Engineer: The target is the ketoreductase domain of chalcone synthase cfoA from Aspergillus candidus.

Target sequence: GTVLITGGTGGLGAMLSRDIVHAHGAKSLLLVSRSGIEATGARELYDELRSANAAVRVEACDVSDRAQLAALLDNHNHHQYPPITTVIHCAGVVSDAFLGSQTPERVSSVLRPKVDAAWNLHDLVPDTVRSFVLFSSYVSVLGNEGQAAYSAGNAFLDALARFRVARGLPALSLAWGPWA

Starting minibinder: SRFDHYKDEAALWAVREGWRLSGFRSDNREEAVYVLEVSADFYEELGDRIAERGRYEELADLFYNGADIFRELAEEVEDPDVDLEELDRFMRR

A model of the two together, with the target as the first chain:
């Protein structure tokens, strides 16, 4: 089936996409990010994965926007690509806004999209999904408000995974950070 | 432990899930109180976001009840006789 990787054009998502193709033989990938193919390094990643004989699509999609995610999934079904069987959510956009001002309101504006993205995936991904992996990230340069918000966001992802498992749905929540 | 009075196991679990990365400082009481208060506000906001979706009341309540625990802790920690290292150990269990 198709592996959907959000945040898939850079950082952890790019690393994971290389690993699942090179080490695990994945054949169909849908990589999404806000900038899609225009993201730094995305064209090189696309070329590399295609050279490894993977059918790769790179799409611009803000997964925190429910309508954009719904349209992406509808298009996938319309073109009859292999069903999505794996979702890897590499959320955790670090906001440079935390470097200049760390008010609860600014931190909440970063937390909301993180919550909305994970929720939209939970709500919209099809029953063909057998693996639903939620990654979170930690940035040690954030002030007390930023760390509290990232911690609350991580607790939400853990709780969503637990909620899904309690209802017989696949889920795994993983923390990715510098202390690992 | 003086913290054994927290009986809501699910809410305590939710608090502990956020505790590991929260920035809690056992060596600065004023900052510890602030982190606990801000954490409560974020948990309440999460509860509100989940509740807006409907049909997920149990998940929303997890965060509302977690917010209550953070607020209660913030009040307890204001007392200088409360051992912040003991609290940190209790939460990291």
């Amino acid at each position: 089936g198709t592996v959907l990787i959000t945040g898939g054009t850079g950082g952890l998502g790019a690393m994971l996409s290389r690993d699942i193709v090179h080490a695990h033989g994945a054949k169909s990938l849908l990589l999404v990010s806000r900038s899609g193919i225009e993201a730094t390094g995305a064209r090189e990643l696309y070329d590399e994965l295609r050279s490894a004989n993977a059918a790769v699509r790179v799409e611009a999609c803000d997964v925190s926007d429910r309508a954009q995610l719904a349209a992406l999934l509808d298009n996938h079904n319309h073109h009859q690509y292999p069903p999505i069987t794996t979702v890897i959510h590499c959320a955790g956009v670090v906001s440079d806004a935390f470097l200049g001002s760390q008010t609860p309101e600014r931190v909440s504006s970063v937390l909301r999209p993180k919550v909305d993205a994970a929720w939209n995936l939970h709500d919209l991904v099809p029953d063909t999904v057998r693996s639903f992996v939620l990654f979170s990230s930690y940035v040690s340069v954030l002030g007390n408000e930023g760390q509290a918000a990232y911690s609350a966001g991580n607790a939400f992802l853990d709780a969503l995974a637990r909620f899904r498992v309690a209802r017989g749905l696949p889920a795994l929540s993983l923390a990715w950070g510098p202390w690992a | 432990s003086r913290f054994d009075h927290y009986k809501d196991e699910a809410a305590l679990w939710a608090v502990r899930e956020g505790w590991r990365l929260s920035g809690f400082r056992s060596d600065n009481r004023e900052e510890a109180v602030y982190v606990l208060e801000v954490s409560a506000d974020f948990y309440e906001e999460l509860g509100d976001r989940i509740a807006e979706r409907g049909r997920y009341e149990e998940l929303a309540d997890l965060f509302y009840n977690g917010a209550d625990i953070f607020r209660e802790l913030a009040e307890e920690v204001e007392d200088p006789d409360v051992d912040l290292e003991e609290l940190d150990r209790f939460m990291r269990r």

Analyst: Every structure and binding outcome discussed here is computed rather than measured.

Engineer: Binder Y34 hydrogen-bonds to target E145, and binder F42 rests against target V107, A148 and A149. Is Y to N at position 34, with F to A at position 42, favourable?

Analyst: Yes, it is predicted to be favourable, and becomes the parent. N34 hydrogen-bonds to target N144, while A42 keeps only target A148. Less bulk may help the helix settle, but neither substitution can take the credit alone.

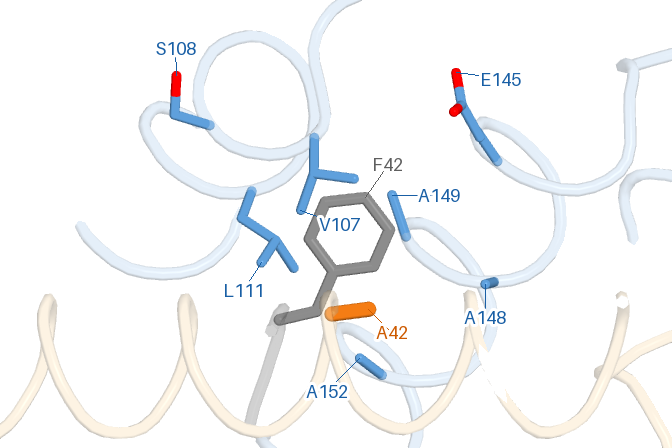
F to A at position 42, with the old side chain gray, the new one orange, and target residues including V107, A148 and A149 blue. Dashes in these pictures mark polar contacts in a single prediction; only those that persist from model to model count as bonds in the text.

Engineer: Binder V35 grazes target N144, and binder V38 meets target N144, E145 and A148. Summarise the effect of V to F at position 35 with V to A at position 38.

Analyst: Predicted binding is essentially unaltered, so the parent stays. F35 covers target N144, Q147 and A148, while A38 keeps target E145. The ring may replace contacts that alanine gives up.

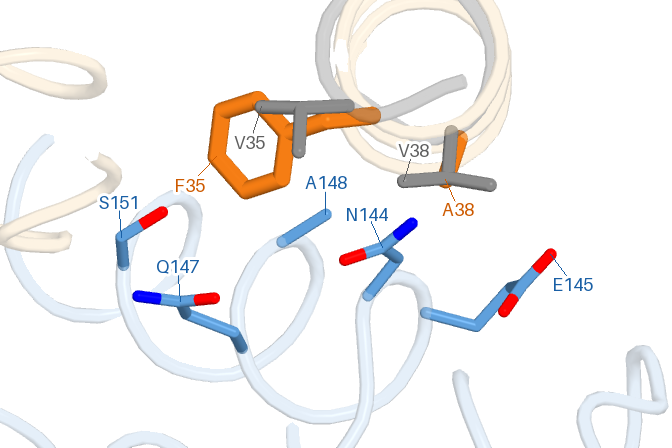
V to F at position 35 and V to A at position 38, beside target N144, E145 and A148.

Engineer: Binder L21 touches target Y138 and S151, with a backbone hydrogen bond to Q147. Is binding gained or reduced with L to N at position 21?

Analyst: Reduced, in the prediction. N21 touches target S151 and makes a backbone hydrogen bond there, but loses Y138 and Q147. Short, polar asparagine may fill this spot poorly.

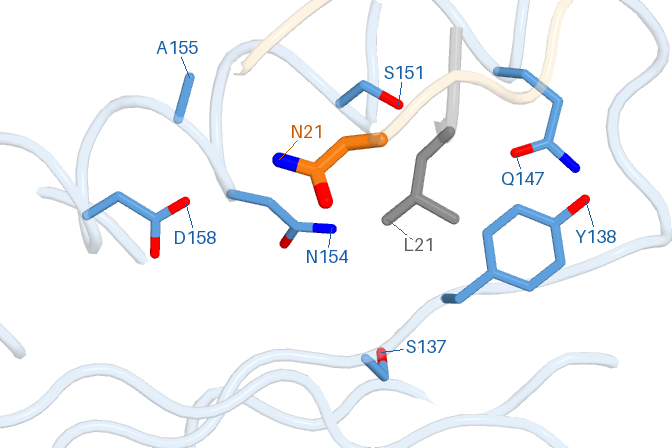
L to N at position 21, near target Y138, Q147 and S151.

Engineer: Binder A42 contacts target A148. Can A to Y at position 42 be regarded as beneficial?

Analyst: No, it is predicted to be strongly detrimental. Y42 reaches target A148 and A149, but hydrogen bonds elsewhere rearrange. A large ring probably keeps the helix from seating well against these alanines.

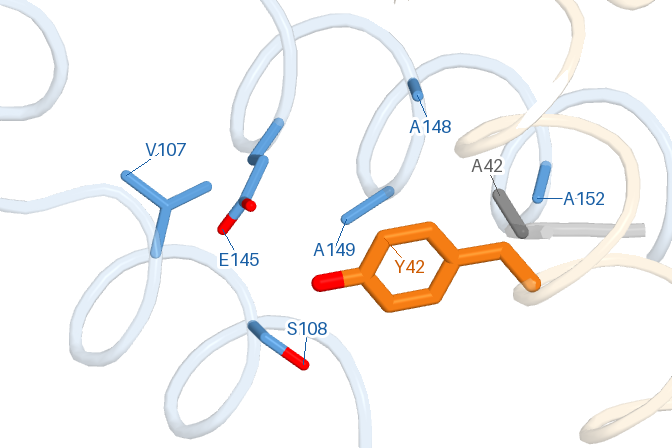
A to Y at position 42, facing target A148 and A149.

Engineer: Binder W13 lies against target D158, A159 and R162. Is binding enhanced by W to F at position 13?

Analyst: No, computed binding is essentially unaltered, and W13 stays. F13 retains target A159 and R162, suggesting that the larger ring is dispensable.

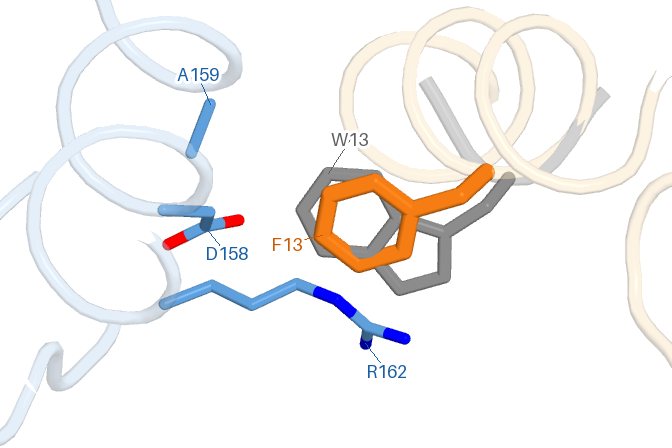
W to F at position 13, beside target D158, A159 and R162.

Engineer: Binder L21 still touches target Y138 and S151, and binder V38 target N144, E145 and A148. L to R at position 21 with V to A at position 38: gain, loss, or wash?

Analyst: A predicted loss. R21 forms a salt bridge with target D158, hydrogen-bonds to S136 and touches N154. Binder A38 keeps target E145 and makes a backbone hydrogen bond to Q102. Stripping water from arginine may cost more than its bonds repay, though the pairing obscures the cause.

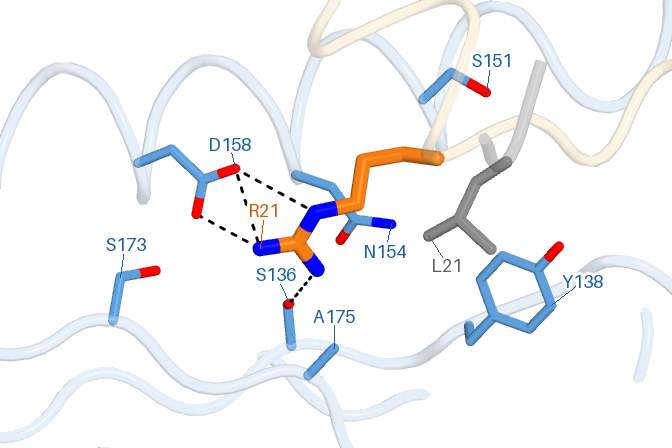
L to R at position 21, near target S136, N154 and D158.

Engineer: Binder F63 sits on target A155, F156 and A159. Is F to W at position 63 favourable?

Analyst: It is neutral in the prediction, so F63 stays. W63 touches the same residues, suggesting that either ring suits this hydrophobic patch.

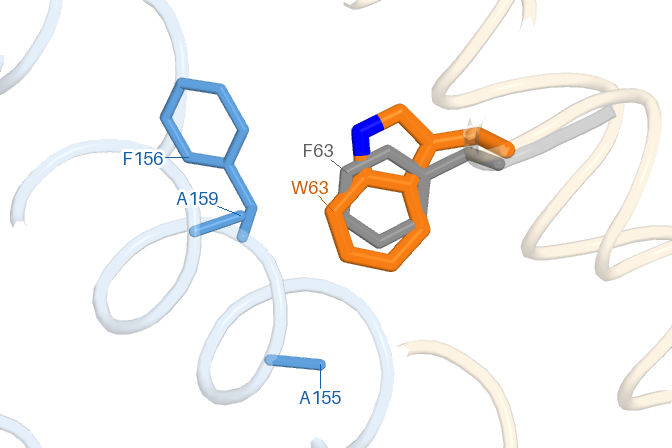
F to W at position 63, against target A155, F156 and A159.

Engineer: Binder A10 has no lasting contact, while binder L46 meets target A152 and F156. What follows from A to D at position 10 with L to I at position 46?

Analyst: Enhanced predicted binding, making this candidate the parent. D10 forms a salt bridge with target R162, and I46 adds target V115 to leucine's contacts. Charge pairing, a closer hydrophobic fit, or both could be responsible.

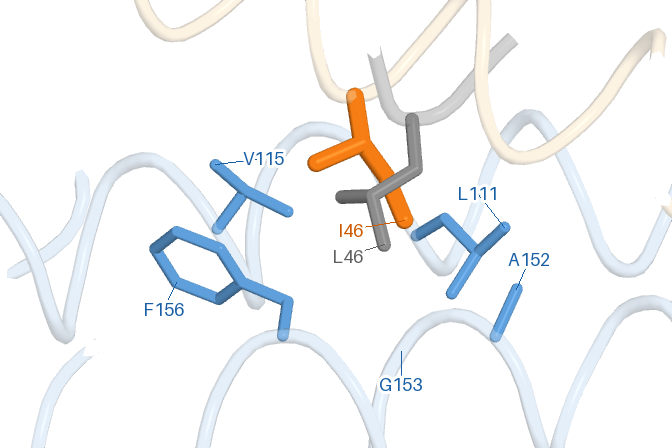
L to I at position 46, among target V115, A152 and F156.

Engineer: Binder V38 now contacts target E145 and A149. Is binding gained or reduced with V to A at position 38 alone?

Analyst: Gained, by prediction, and it is carried forward. A38 keeps only target E145, while binder E45 and I46 reach target L111, and binder R49 hydrogen-bonds to target S108. A smaller side chain may let the helix settle closer. The earlier candidates with A38 had another parent and accompanying substitutions, which may have hidden any benefit.

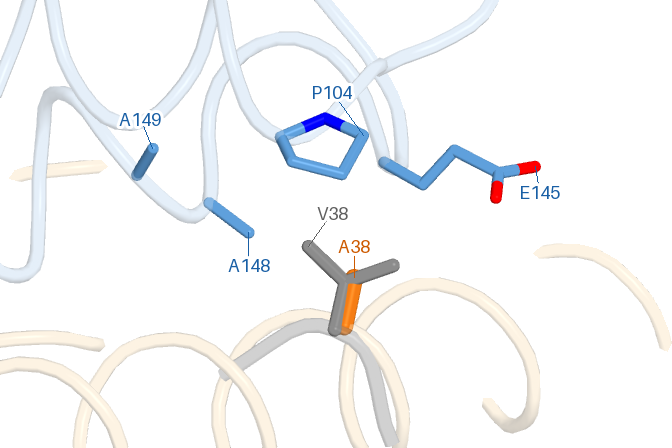
V to A at position 38, near target E145 and A149.

Engineer: Binder I46 nestles among target L111, V115, A152 and F156. Binder R53 pairs with target D116 and leans on W119. Is I to L at position 46, with R to S at position 53, beneficial?

Analyst: No, it is predicted to be detrimental. L46 loses target L111 and V115, while S53 keeps target W119 but lacks the salt bridge. Either loss could matter.

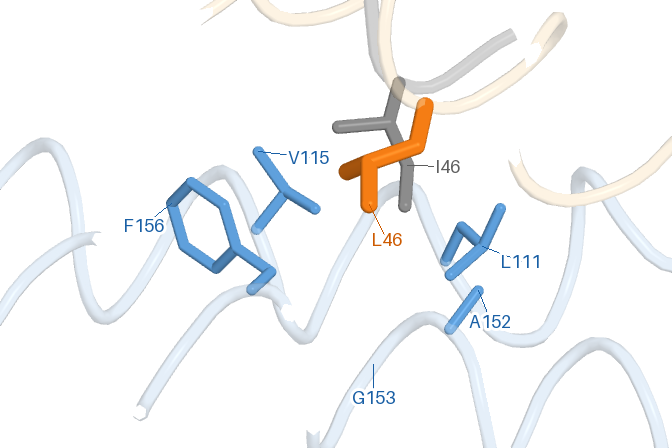
I to L at position 46, among target L111, V115, A152 and F156.

Engineer: Binder Y43 rests on target A152. Does Y to V at position 43 enhance binding?

Analyst: No, predicted binding is greatly diminished. V43 scarcely reaches target A152, and several contacts from the binder's first helix disappear. Tyrosine probably fills space that supports the wider interface.

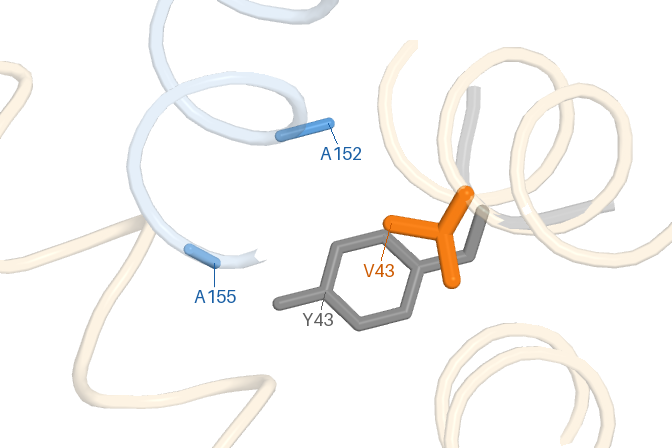
Y to V at position 43, beside target A152 and A155.

Engineer: Binder S22 has a backbone hydrogen bond to target S151, and binder loop residue R55 brushes target D123. S to Y at position 22 with R to H at position 55: gain, loss, or wash?

Analyst: A predicted wash, so the parent stays. Y22 spreads over target V139, N144, Q147, A148 and S151, while H55 makes no stable contact. Binder F24 and V35 lose target N144, possibly offsetting the gains.

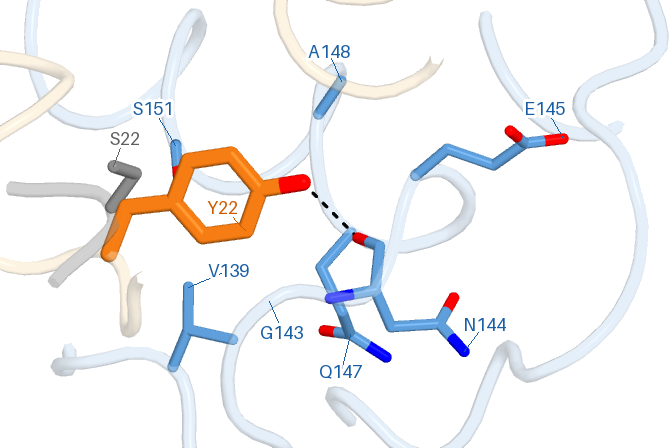
S to Y at position 22, near target V139, N144, Q147 and S151.

Engineer: Binder W13 still covers target D158, A159 and R162. Is W to Q at position 13 favourable?

Analyst: It is modelled as neutral and isn't kept. Q13 only grazes target R162, whose salt bridge switches from binder D10 to binder E17. That exchange may help compensate for the missing ring.

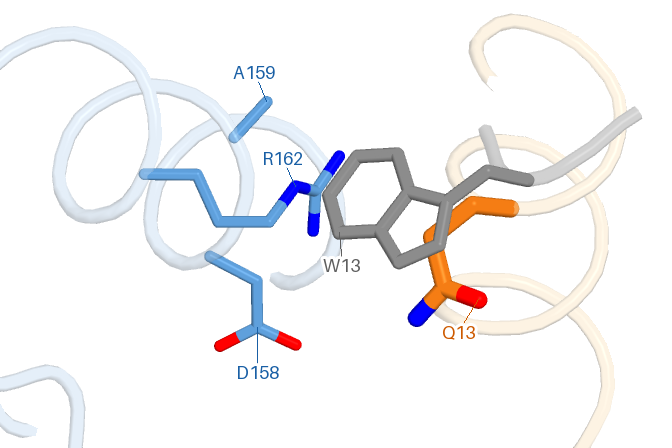
W to Q at position 13, beside target D158, A159 and R162.

Engineer: Binder W13 has those same contacts, and binder R20 forms a salt bridge with target D158. Summarise W to K at position 13 with R to V at position 20.

Analyst: Predicted binding is about the same, and the parent stays. K13 touches target R162 despite their like charges, and V20 meets target Y138. Binder E17 again replaces D10 as the partner of target R162, perhaps cushioning the change.

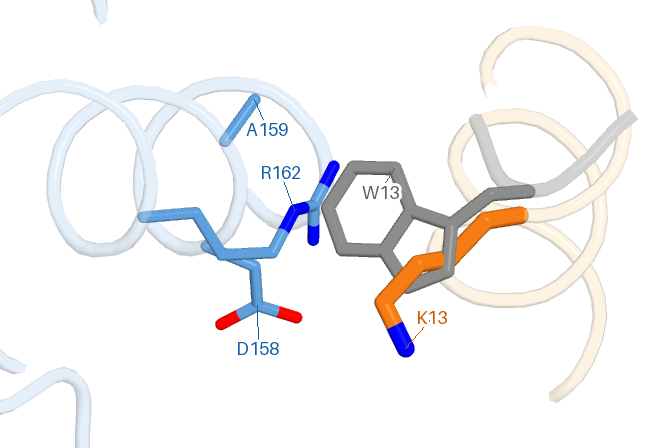
W to K at position 13, near target D158, A159 and R162.

Engineer: Binder L21 now lies on target N154 and A155. Is binding gained or reduced with L to E at position 21?

Analyst: Neither, in the prediction, so L21 stays. E21 contacts target S151 and N154, close to the like-charged D158. Its longer carbon chain may serve better than asparagine's, but the contacts don't explain why the charge is tolerated.

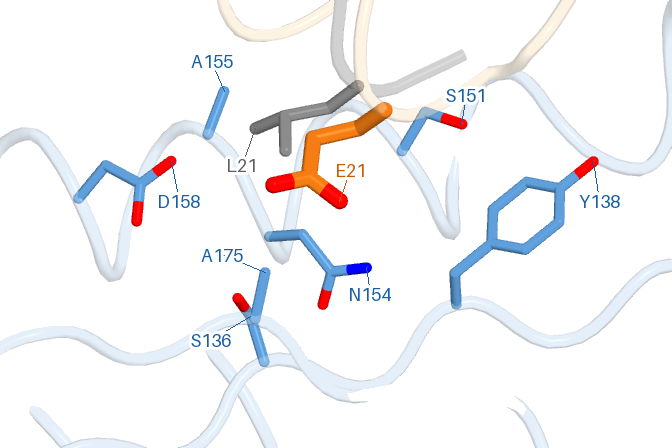
L to E at position 21, near target S151, N154 and D158.

Engineer: Binder L21 retains those contacts. Binder R49 hydrogen-bonds to target S108, lies along L111 and V115, and pairs with D116. Is L to N at position 21, with R to E at position 49, beneficial?

Analyst: No, the computed effect is detrimental. N21 makes hydrogen bonds with target Y138, Q147 and S151, while E49 trades arginine's contacts for a salt bridge with target R112. Either could contribute, since N21 alone is unfavourable in an earlier parent.

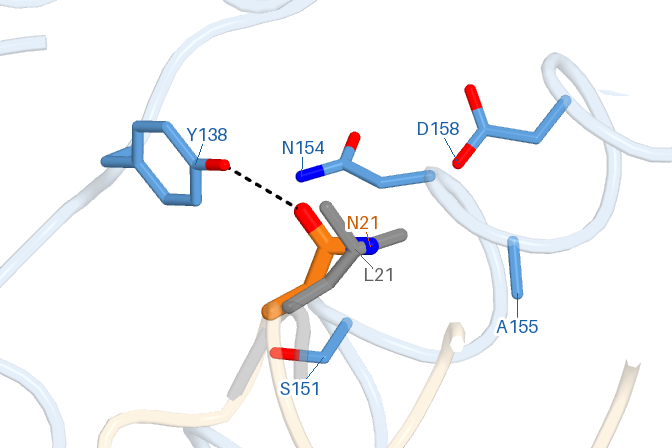
L to N at position 21, beside target Y138, S151 and N154.

Engineer: Which candidate is best overall?

Analyst: The one carrying D10, N34, A38, A42 and I46. It is predicted to bind far better than the start, with a confidently modelled interface.

Its sequence: SRFDHYKDEDALWAVREGWRLSGFRSDNREEAVNVLEASADAYEEIGDRIAERGRYEELADLFYNGADIFRELAEEVEDPDVDLEELDRFMRR

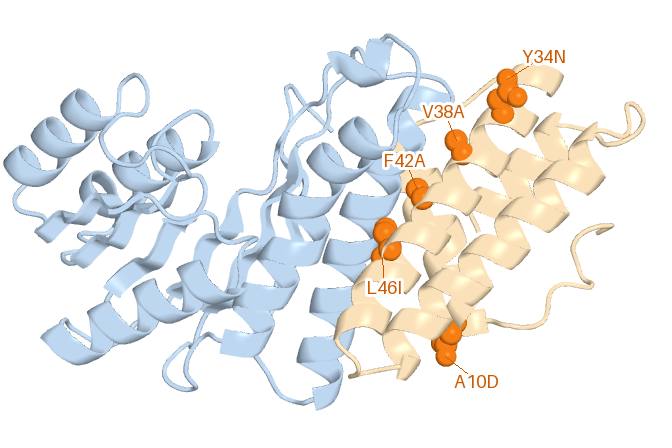
The final complex, with the target pale blue, the binder pale orange, and side chains that differ from the start as orange spheres.

Engineer: What does this target want from a binder?

Analyst: The predictions favour hydrophobic coverage of target L111, V115, A152 and F156, centred on binder Y43 and I46, with an aromatic residue at position 63 alongside. They also favour keeping binder R49 and R53 opposite target D116, though the evidence for these arginines, like that for I46, D10 and N34, comes from paired substitutions. Facing target E145 and A148, they prefer small alanines at binder positions 38 and 42.

Binder position 13 tolerates varied chemistry, and position 21 accepts leucine or glutamate. The predictions argue against asparagine, and possibly arginine, at position 21, and most strongly against putting tyrosine at position 42 or shrinking Y43 to valine.